User: I'm studying a nanobody against a molybdopterin-binding protein from Flavobacterium. Both chains are numbered sequentially from their first residue.
Target sequence: MNTLLGNITEITTEGSLSLVKIKVQDTVLTSIVIDTPETAHYLKTGNSIKILFKETEVILAKKFAGTISVQNKMDCIVNSFEKGTLLCKIILRFGRYTIASVITRTAFDQLGIEENDEITAMIKTNEISLSHD
Starting nanobody: QVQLQESGGGLVQAGGSLRVSCAASGRTVSSLVVAWFRQAPGKEREFLAAMKPNDSTGYGDSVRGRFTISRDYAKNSVDLQLDGLRPEDTAVYYCAAYDASITGRGLYGFDYWGQGTQVTVSS

Predicted starting complex, target first:
């Protein structure tokens, strides 16, 4: 489970759903949650919040050019990796944070991942949860 | 443990209506956040509607104004009324839930899932 700490900068609510923008270092990440400011007091601009997402949901792109629907993009440097027969775990540096991605060995080999590579880490808005503890 | 059972799926003509029901066991629906999703073959799962214990509701854009989520305490269920059905509404309809005391869950961060009920809309 990846954890980042950021500050809520914007909340857009419709019905029981809220789109939340969170600043983490120099990057803005987005999450959509089934909470509103009226029902969950943690949803307040300026609040510090933990951002949670699974290692298996982190998509990696190397030398990416083009457009993609994924909103959350983090510019990372490859720190290290563990190669298994079927799966690889890649440890990434995102500014002061360390995040992990688990991808197939086939995907790892296709990307040609090496230590110190520049990698864009991506995560869908729907796959991010928030924690205020 | 919470178990969810969908029912009410079937075949309906375009323009028709259908009610699908999500019966919960193990917990009262008043303690759960309950949502409906659907998935057509070869497509991503689509969020339709969610209901919180305080009766707050949220709808996906594609179904707003046509689908209505409601709670039935006697059946311990959360139902989705499907009105103005179109052939593109053909899918397996799933319900999902999580403990309402949990906050910050992402749109797809549900703990309990039903097995689904098929809805088929003929032209």
């Amino acid at each position: 489970m990846n954890t980042l700490l950021g500050n809520i900068t914007e909340i857009t609510t419709e019905g029981s759903l809220s789109l939340v923008k969170i600043k983490v270092q120099d990057t803005v990440l987005t999450s959509i949650v089934i909470d509103t400011p009226e029902t969950a007091h943690y949803l307040k601009t300026g609040n510090s919040i933990k951002i949670l997402f699974k290692e298996t949901e982190v998509i990696l792109a190397k030398k990416f050019a083009g457009t993609i629907s994924v909103q959350n993009k983090m510019d990372c440097i490859v720190n290290s990796f563990e190669k298994g027969t079927l799966l690889c775990k890649i440890i990434l540096r995102f500014g002061r944070y360390t995040i992990a991605s688990v991808i197939t060995r086939t995907a790892f080999d296709q990307l040609g991942i090496e230590e110190n590579d520049e990698i864009t880490a991506m995560i869908k808005t729907n796959e991010i949860s928030l924690s205020h503890d | 443990q919470v178990q969810l059972q969908e029912s009410g799926g079937g075949l309906v003509q375009a323009g028709g209506s259908l009610r699908v029901s999500c019966a919960a066991s193990g917990r009262t629906v008043s303690s759960l956040v309950v949502a409906w999703f659907r998935q057509a073959p070869g497509k991503e799962r689509e969020f339709l509607a969610a209901m919180k214990p305080n009766d707050s509701t949220g709808y996906g854009d594609s179904v707003r104004g046509r689908f209505t989520i409601s709670r039935d305490y006697a059946k311990n269920s959360v139902d989705l009324q499907l009105d103005g059905l179109r052939p593109e509404d053909t899918a397996v309809y799933y319900c999902a839930a999580y403990d309402a005391s949990i906050t910050g869950r992402g749109l797809y961060g549900f703990d309990y899932w039903g097995q689904g009920t098929q809805v088929t809309v003929s032209s």
Where on the target does this nanobody sit?

Expert: Mostly on exposed strand edges. CDR3 runs beside the target's I32-I34 and S129-S131, with backbone hydrogen bonds to both stretches. The binder's L107 rests on the target's L17, I32, I34 and N126, while F110 covers I34. From CDR2, K52 forms a salt bridge with the target's D35. The site is therefore a mix of greasy patches, open backbone and one useful negative charge. Every structure and outcome here is computed, not measured, so treat each binding effect as a prediction.

User: Take S56->N/L107->P first. Position 56 is in CDR2, where S56 only grazes the target's G15 and S16; L107 is the CDR3 leucine you just described. What happens?

Expert: The design comes out ahead in the prediction and becomes the baseline. N56 has no lasting contact. P107 still touches the target's L17 and I34, but gives up I32, N126 and the backbone bond to I32. The whole pose shifts, bringing the binder's framework residues F37 and F47 onto I34, while the E44 salt bridge with K124 disappears. The new aromatic contacts with I34 may compensate for the losses, though the two substitutions can't be credited separately.

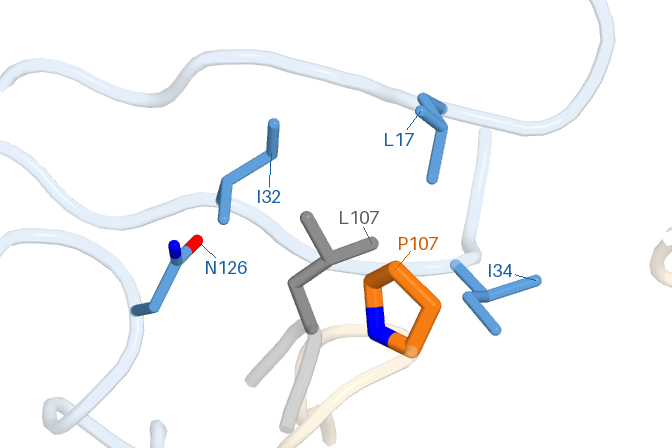
L107->P in CDR3, with the old side chain gray, the new one orange and the target's L17, I32, I34 and N126 blue. Here and below, any dashes link polar atoms that lie close in one sampled model; a bond that most other predictions lack is treated as absent in the text.

User: Next is G109->S/F110->L, near the end of CDR3. G109 touches nothing steadily, and F110 lies against the target's I34. Does this pair help?

Expert: Yes, the modelled interaction gets stronger, and both substitutions are carried forward. S109 hydrogen-bonds to N126 of the target, reaching both its backbone and its side chain. Neighboring Y108 also settles on N126 and adds a backbone hydrogen bond there. L110 keeps only a light touch on I34. A likely reason for the gain is that serine brings a polar group that glycine lacks, but the pair was tested together.

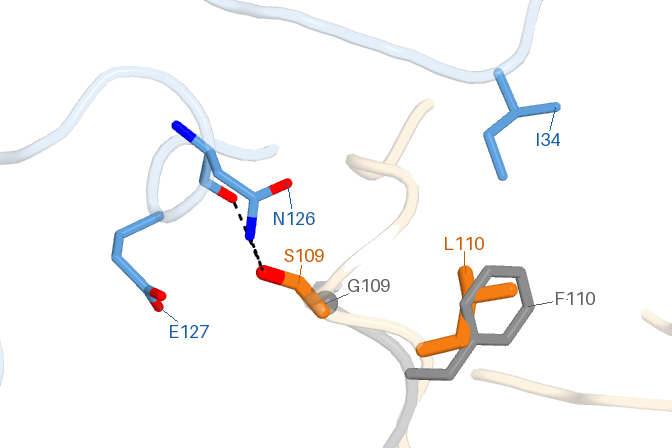
G109->S and F110->L beside the target's I34, N126 and E127.

User: Now K52->Y/T103->L/R105->K. In the baseline, K52 pairs with the target's D35, T103 sits against Y42, S131 and H132, and R105 hydrogen-bonds to S129. How does the triple substitution fare?

Expert: It ranks lower, so the baseline stays. Y52 lies on D35 and hydrogen-bonds to it and to the backbone of I34, but the salt bridge is gone. L103 keeps its neighbors and its backbone pairing with L130, yet loses the side-chain hydrogen bond to the backbone of H132. K105 keeps its backbone pairing with I34 but drops the bond to S129. The lost charge pairing and polar bonds plausibly outweigh what tyrosine adds.

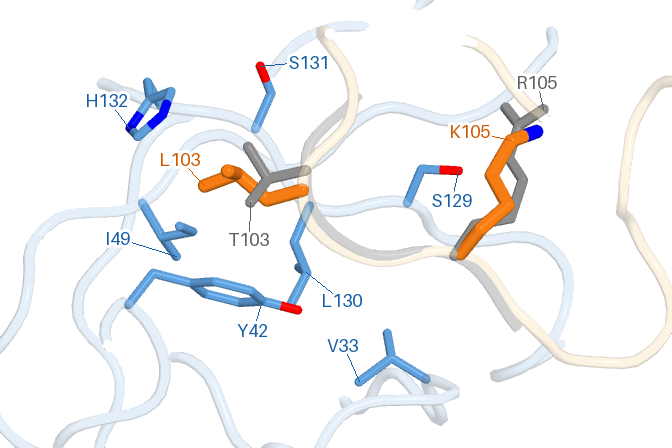
T103->L and R105->K near the target's V33, Y42, I49, S129, L130, S131 and H132.

User: What about K52->Y/S101->R/P107->L? S101, early in CDR3, makes a backbone hydrogen bond to the target's S131, and P107 covers L17 and I34.

Expert: This design is computed to be strongly unfavorable and is dropped. The model no longer places the binder dependably, so there are no new contacts to interpret. At stake were the K52 salt bridge with D35, the S101 backbone bond and the P107 contacts. Leucine is bulkier than serine's or glycine's neighbors would suggest, but nothing here shows which of the three substitutions does the damage.

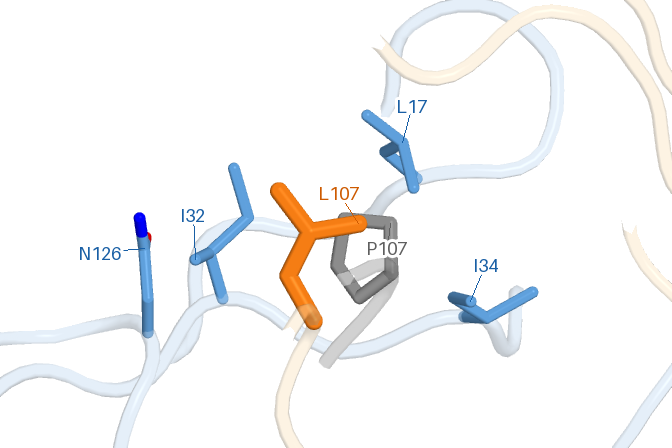
P107->L near the target's L17, I32, I34 and N126.

User: Then K52->Y/T103->L, which leaves R105 as it is?

Expert: It falls far behind in the prediction, and the baseline is unchanged. Again there is no trustworthy placement, so the contacts can't say why. The comparison with the earlier triple is still useful: the only difference is K105 in place of R105, and that version kept a readable pose and lost less ground. Lysine at 105 therefore appears to help when Y52 and L103 are both present, although the reason isn't visible.

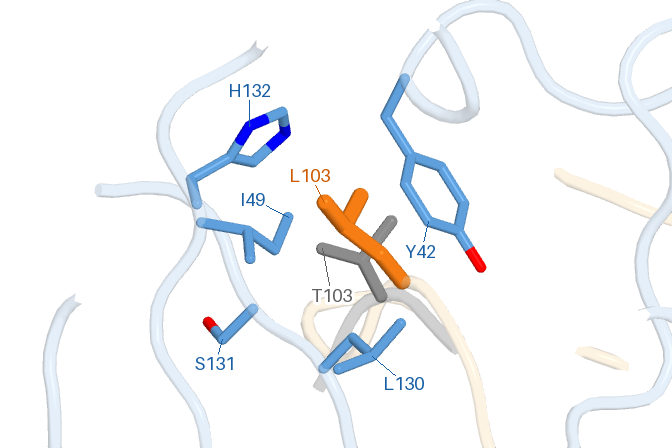
T103->L near the target's Y42, I49, L130, S131 and H132.

User: Try K52->Y/N56->R/R105->K. T103 stays, and N56 in CDR2 currently has no steady partner on the target.

Expert: This one ranks higher and becomes the baseline. Y52 hydrogen-bonds to the backbone of the target's I34 and lies on D35. R56 now forms the salt bridge with D35 that K52 used to make, and also rests on A40. K105 keeps its backbone pairing with I34 but loses the S129 bond. Elsewhere, T103 leaves S131 and S109 loses its bond to N126's side chain. The likely benefit is that arginine restores the opposite charge beside D35 while tyrosine adds contact, though the three substitutions arrive together.

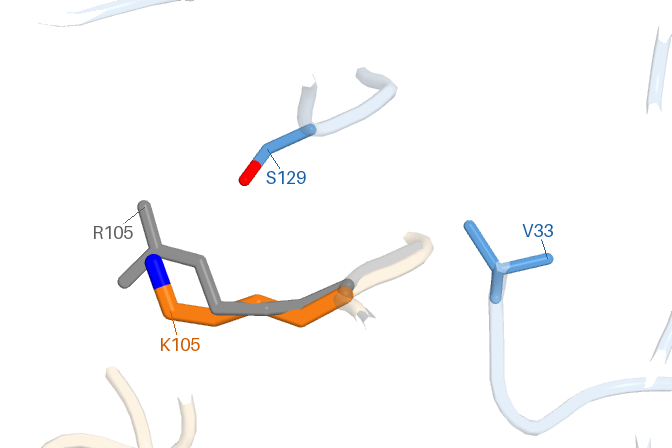
R105->K near the target's V33 and S129.

User: Now I102->V/G106->Y, both in CDR3. I102 lightly meets the target's L52, S129 and L130; G106 skims I32, V33, I34 and N126.

Expert: The modelled interaction gets much weaker, and the baseline holds. The binder has no reliable placement, so any cause is inferred. Valine is only slightly smaller than isoleucine, whereas tyrosine is far larger than glycine and may not fit so close to the strand. The pair doesn't prove which substitution is responsible.

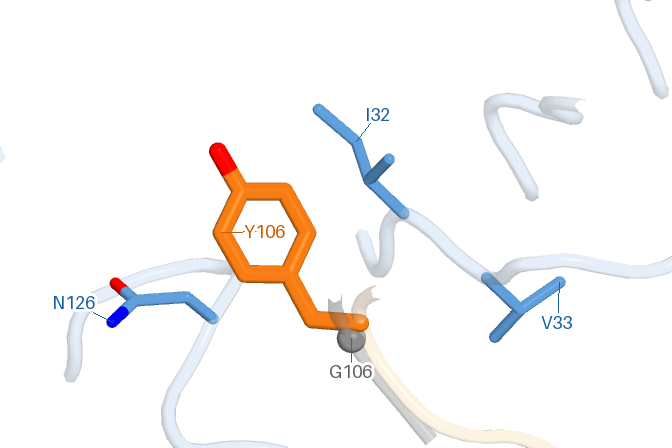
G106->Y near the target's I32, V33 and N126.

User: And I102->V/G104->Q? G104 pairs backbone to backbone with the target's L130.

Expert: It is expected to reduce affinity sharply, so it isn't kept. The pose is lost, and with it any view of the G104 pairing. Glutamine puts a long polar side chain where glycine has none, which could disturb that close approach. I102->V is present too, so the blame remains shared.

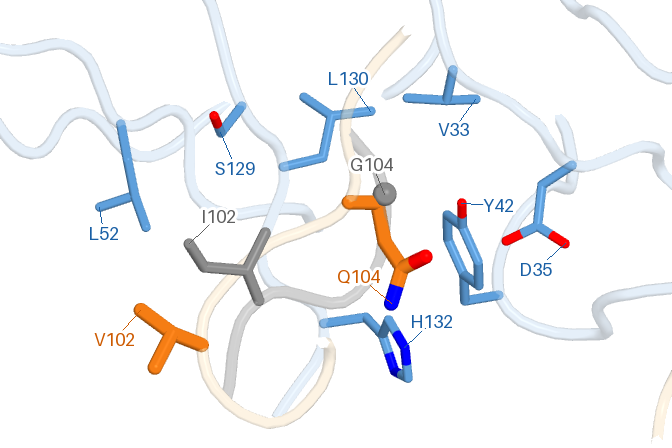
I102->V and G104->Q near the target's V33, D35, Y42, L52, S129, L130 and H132.

User: What does S101->R/T103->V/Y108->H do? Y108 lies on the target's N126 and also bonds to it through its backbone.

Expert: It comes out about level with the baseline, which stays in place. R101 only brushes S131 and loses the backbone bond there. V103 trades its side-chain bond to H132's backbone for wider contact with Y42, L130, S131 and H132, plus a backbone bond to Y42. H108 keeps its backbone bond to N126 but no longer lies against it. K105 regains a bond to S129, and G106 pairs with I32's backbone. Gains and losses seem roughly to cancel.

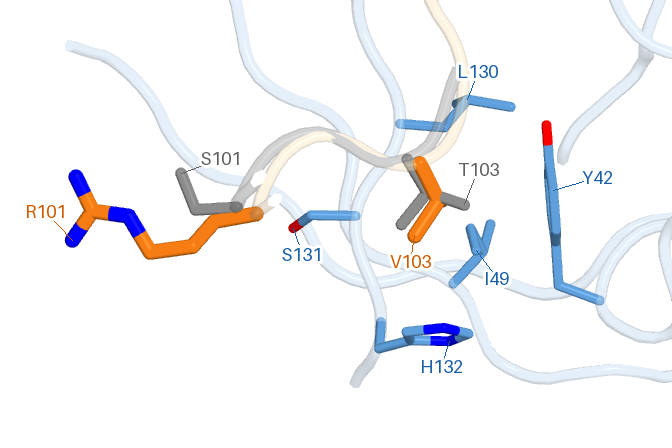
S101->R and T103->V near the target's Y42, I49, L130, S131 and H132.

User: Next, N54->G/S101->R/P107->L. N54 is a CDR2 residue with no steady target contact.

Expert: The design ranks far lower and is set aside. No dependable pose survives. S101->R has just been tolerated alongside other substitutions, so it is a less likely culprit by itself. P107->L removes the proline that touches L17 and I34, and a larger leucine may no longer fit the shifted loop. N54->G is untested alone, so that remains a suspicion.

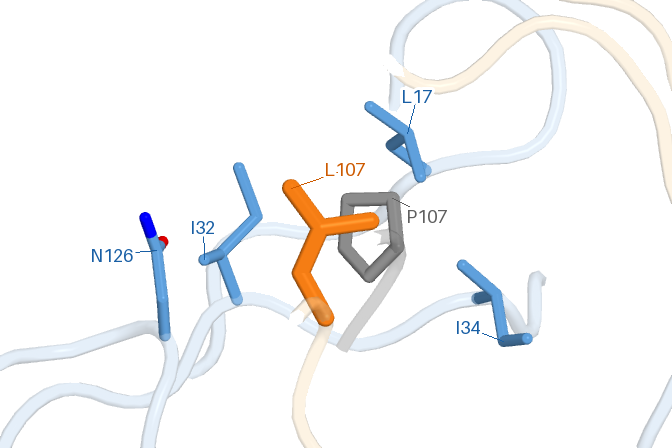
P107->L near the target's L17, I32, I34 and N126.

User: How about T103->L by itself, now that Y52, R56 and K105 are in the baseline?

Expert: It is computed to be favorable and becomes the baseline. L103 lies against the target's Y42, S131 and H132, keeps the backbone pairing with L130 and adds a backbone bond to Y42. It gives up the side-chain bond to H132's backbone. R56 also gains a hydrogen bond to T39. Leucine's larger nonpolar surface probably suits this patch.

This design is the earlier K52->Y/T103->L/R105->K triple with R56 instead of N56. That triple ranked below its baseline, while this one has moved well past it, so R56 makes the difference in that setting.

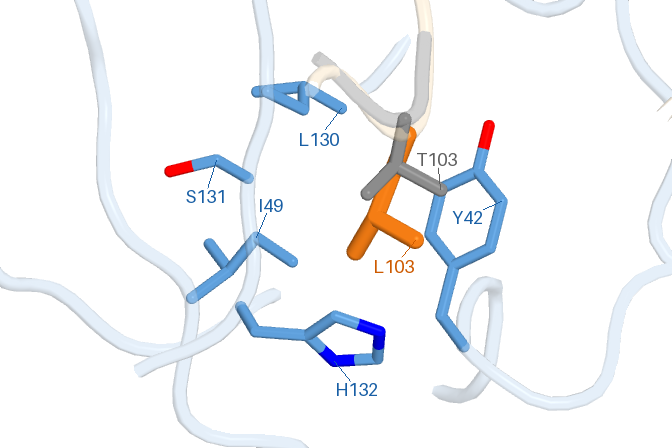
T103->L near the target's Y42, I49, L130, S131 and H132.

User: Then L103->A/G104->H, changing that leucine and the glycine after it?

Expert: It lands far behind in the prediction, and the baseline remains. The placement is unreliable. Alanine offers much less nonpolar surface than leucine, and histidine adds bulk where glycine pairs with L130. Either could hurt, and this design can't separate them.

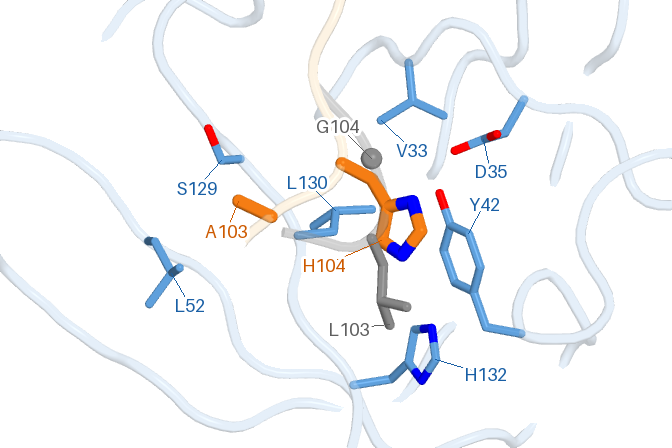
L103->A and G104->H near the target's V33, D35, Y42, L52, S129, L130 and H132.

User: So what if only G104->L is made?

Expert: The predicted binding drops sharply, and glycine stays. Here a single substitution is enough to lose the pose. Leucine is nonpolar, so added polarity can't be the general problem at 104; a side chain of any real size is the simpler suspect. G104's backbone pairing with L130 probably depends on that lack of bulk.

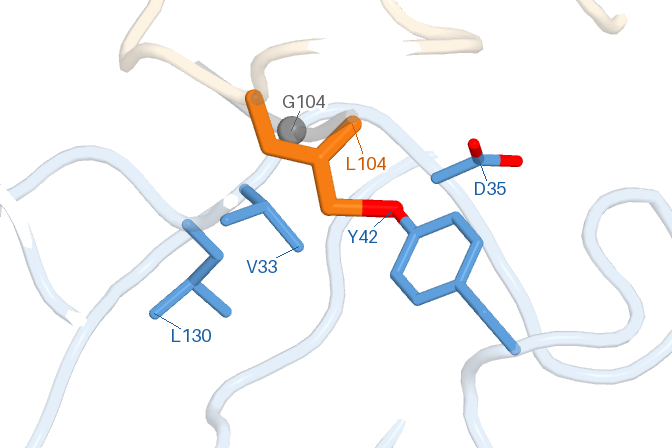
G104->L near the target's V33, D35, Y42 and L130.

User: Consider L103->Q/P107->S/L110->I. L110 has only a light touch on the target's I34.

Expert: This is computed to be highly unfavorable and goes no further. There is no dependable placement to read. Glutamine replaces a nonpolar side chain with a polar one beside Y42 and H132, and serine gives up proline's nonpolar contact surface near L17 and I34. Those are plausible costs, but three substitutions changed at once.

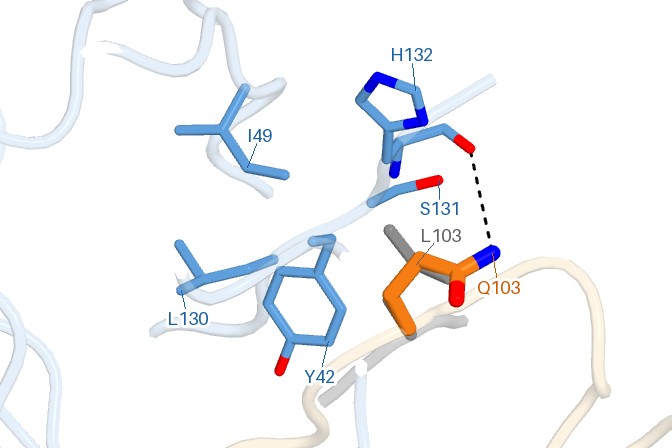
L103->Q near the target's Y42, I49, L130, S131 and H132.

User: What about S101->W alone? S101 now only grazes the target's S131.

Expert: There is essentially no change in rank, so the baseline is kept. W101 does reach more of the target, resting on L52 and S131. That added aromatic contact brings no predicted advantage, and the contacts don't show what offsets it.

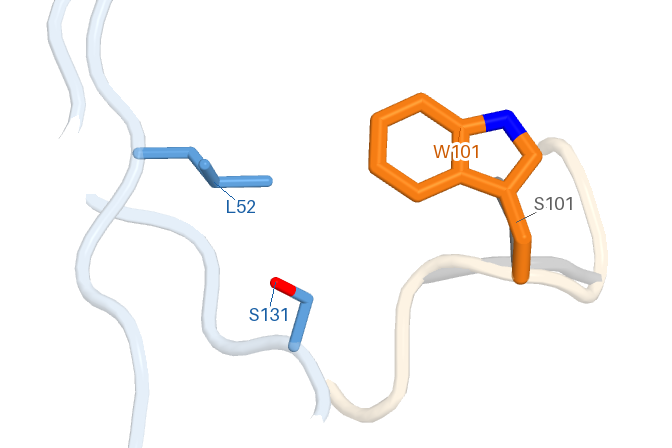
S101->W near the target's L52 and S131.

User: And I102->T/L103->I/S109->T? S109 hydrogen-bonds to the backbone of the target's N126.

Expert: The modelled interaction weakens greatly, and all three are rejected. The pose can't be trusted. Threonine at 102 is more polar than isoleucine near L52 and L130, which may be a poor match. L103->I stays nonpolar, and S109->T retains a hydroxyl, so neither has an obvious chemical fault. The cause stays open.

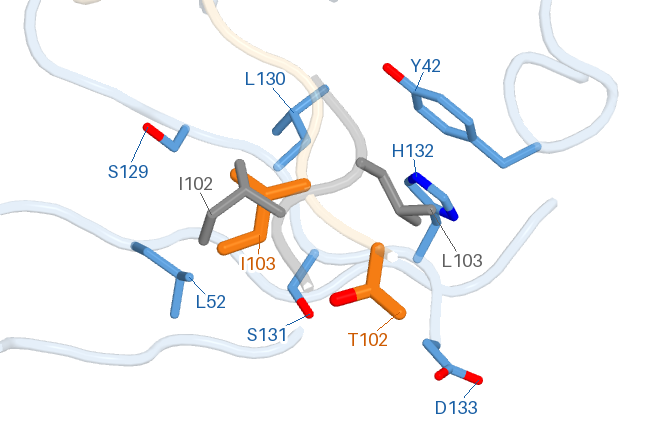
I102->T and L103->I near the target's Y42, L52, S129, L130, S131, H132 and D133.

User: Now I102->V/P107->L?

Expert: It ranks far below the baseline, which stands. The placement is lost once more. Leucine at 107 has now failed with three different sets of partners, which strengthens the case that this loop prefers proline. I102->V has never been tried alone, so it isn't cleared.

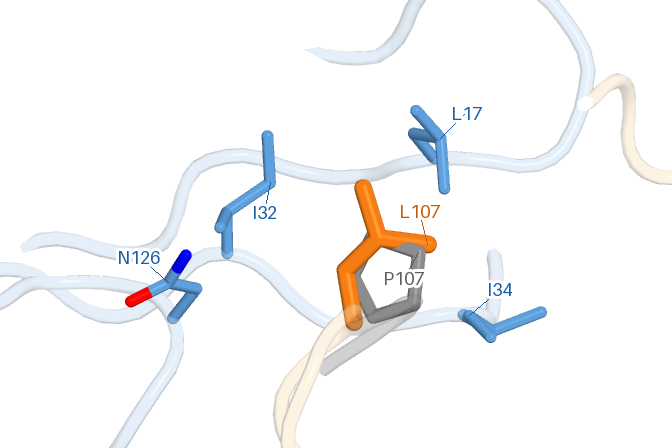
P107->L near the target's L17, I32, I34 and N126.

User: Which design is best overall, then?

Expert: The one set by T103->L. Relative to the start it carries K52->Y/S56->R/T103->L/R105->K/L107->P/G109->S/F110->L, and it is predicted to be far better than the starting nanobody.
Final nanobody: QVQLQESGGGLVQAGGSLRVSCAASGRTVSSLVVAWFRQAPGKEREFLAAMYPNDRTGYGDSVRGRFTISRDYAKNSVDLQLDGLRPEDTAVYYCAAYDASILGKGPYSLDYWGQGTQVTVSS

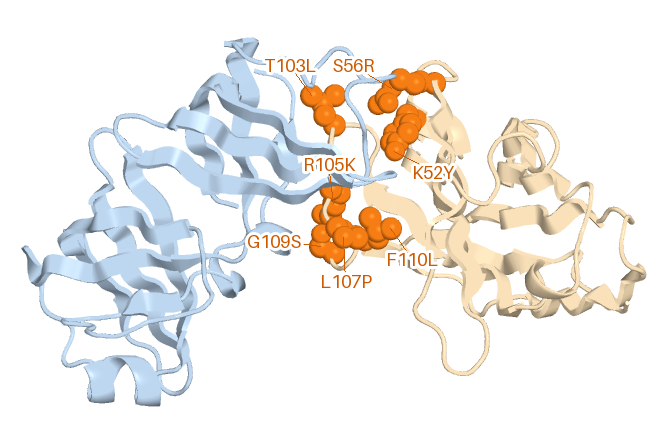
The whole final complex, with the target pale blue, the binder pale orange and the side chains that differ from the start shown as orange spheres.

User: What does this target want from a binder?

Expert: The predictions favor a positive charge near D35, supplied by R56, with Y52 lying alongside. R56 has the clearest support, since it separates a losing combination from the best design. K105 also seems to help in that setting.

At 103, they favor a nonpolar side chain against Y42, S131 and H132. Leucine beats threonine in the final context, and valine was tolerated in a mixed design. Alanine, glutamine and isoleucine appeared only in failed combinations.

Keep G104 small so its backbone can pair with L130: leucine fails there alone, and glutamine and histidine fail in company. G106 may need the same restraint, on thinner evidence. Proline at 107 looks worth keeping over L17 and I34, with F37 and F47 adding contact at I34. Near N126, S109 offers a polar side chain and Y108 a backbone bond, though histidine at 108 was tolerated in a mixed design.

Position 101 is forgiving, but extra bulk there earns nothing. Leave I102 alone until a change is tested singly. Above all, avoid judging a substitution by contact alone: W101 gained contact without gaining rank, and L103 paid off only in the right surroundings.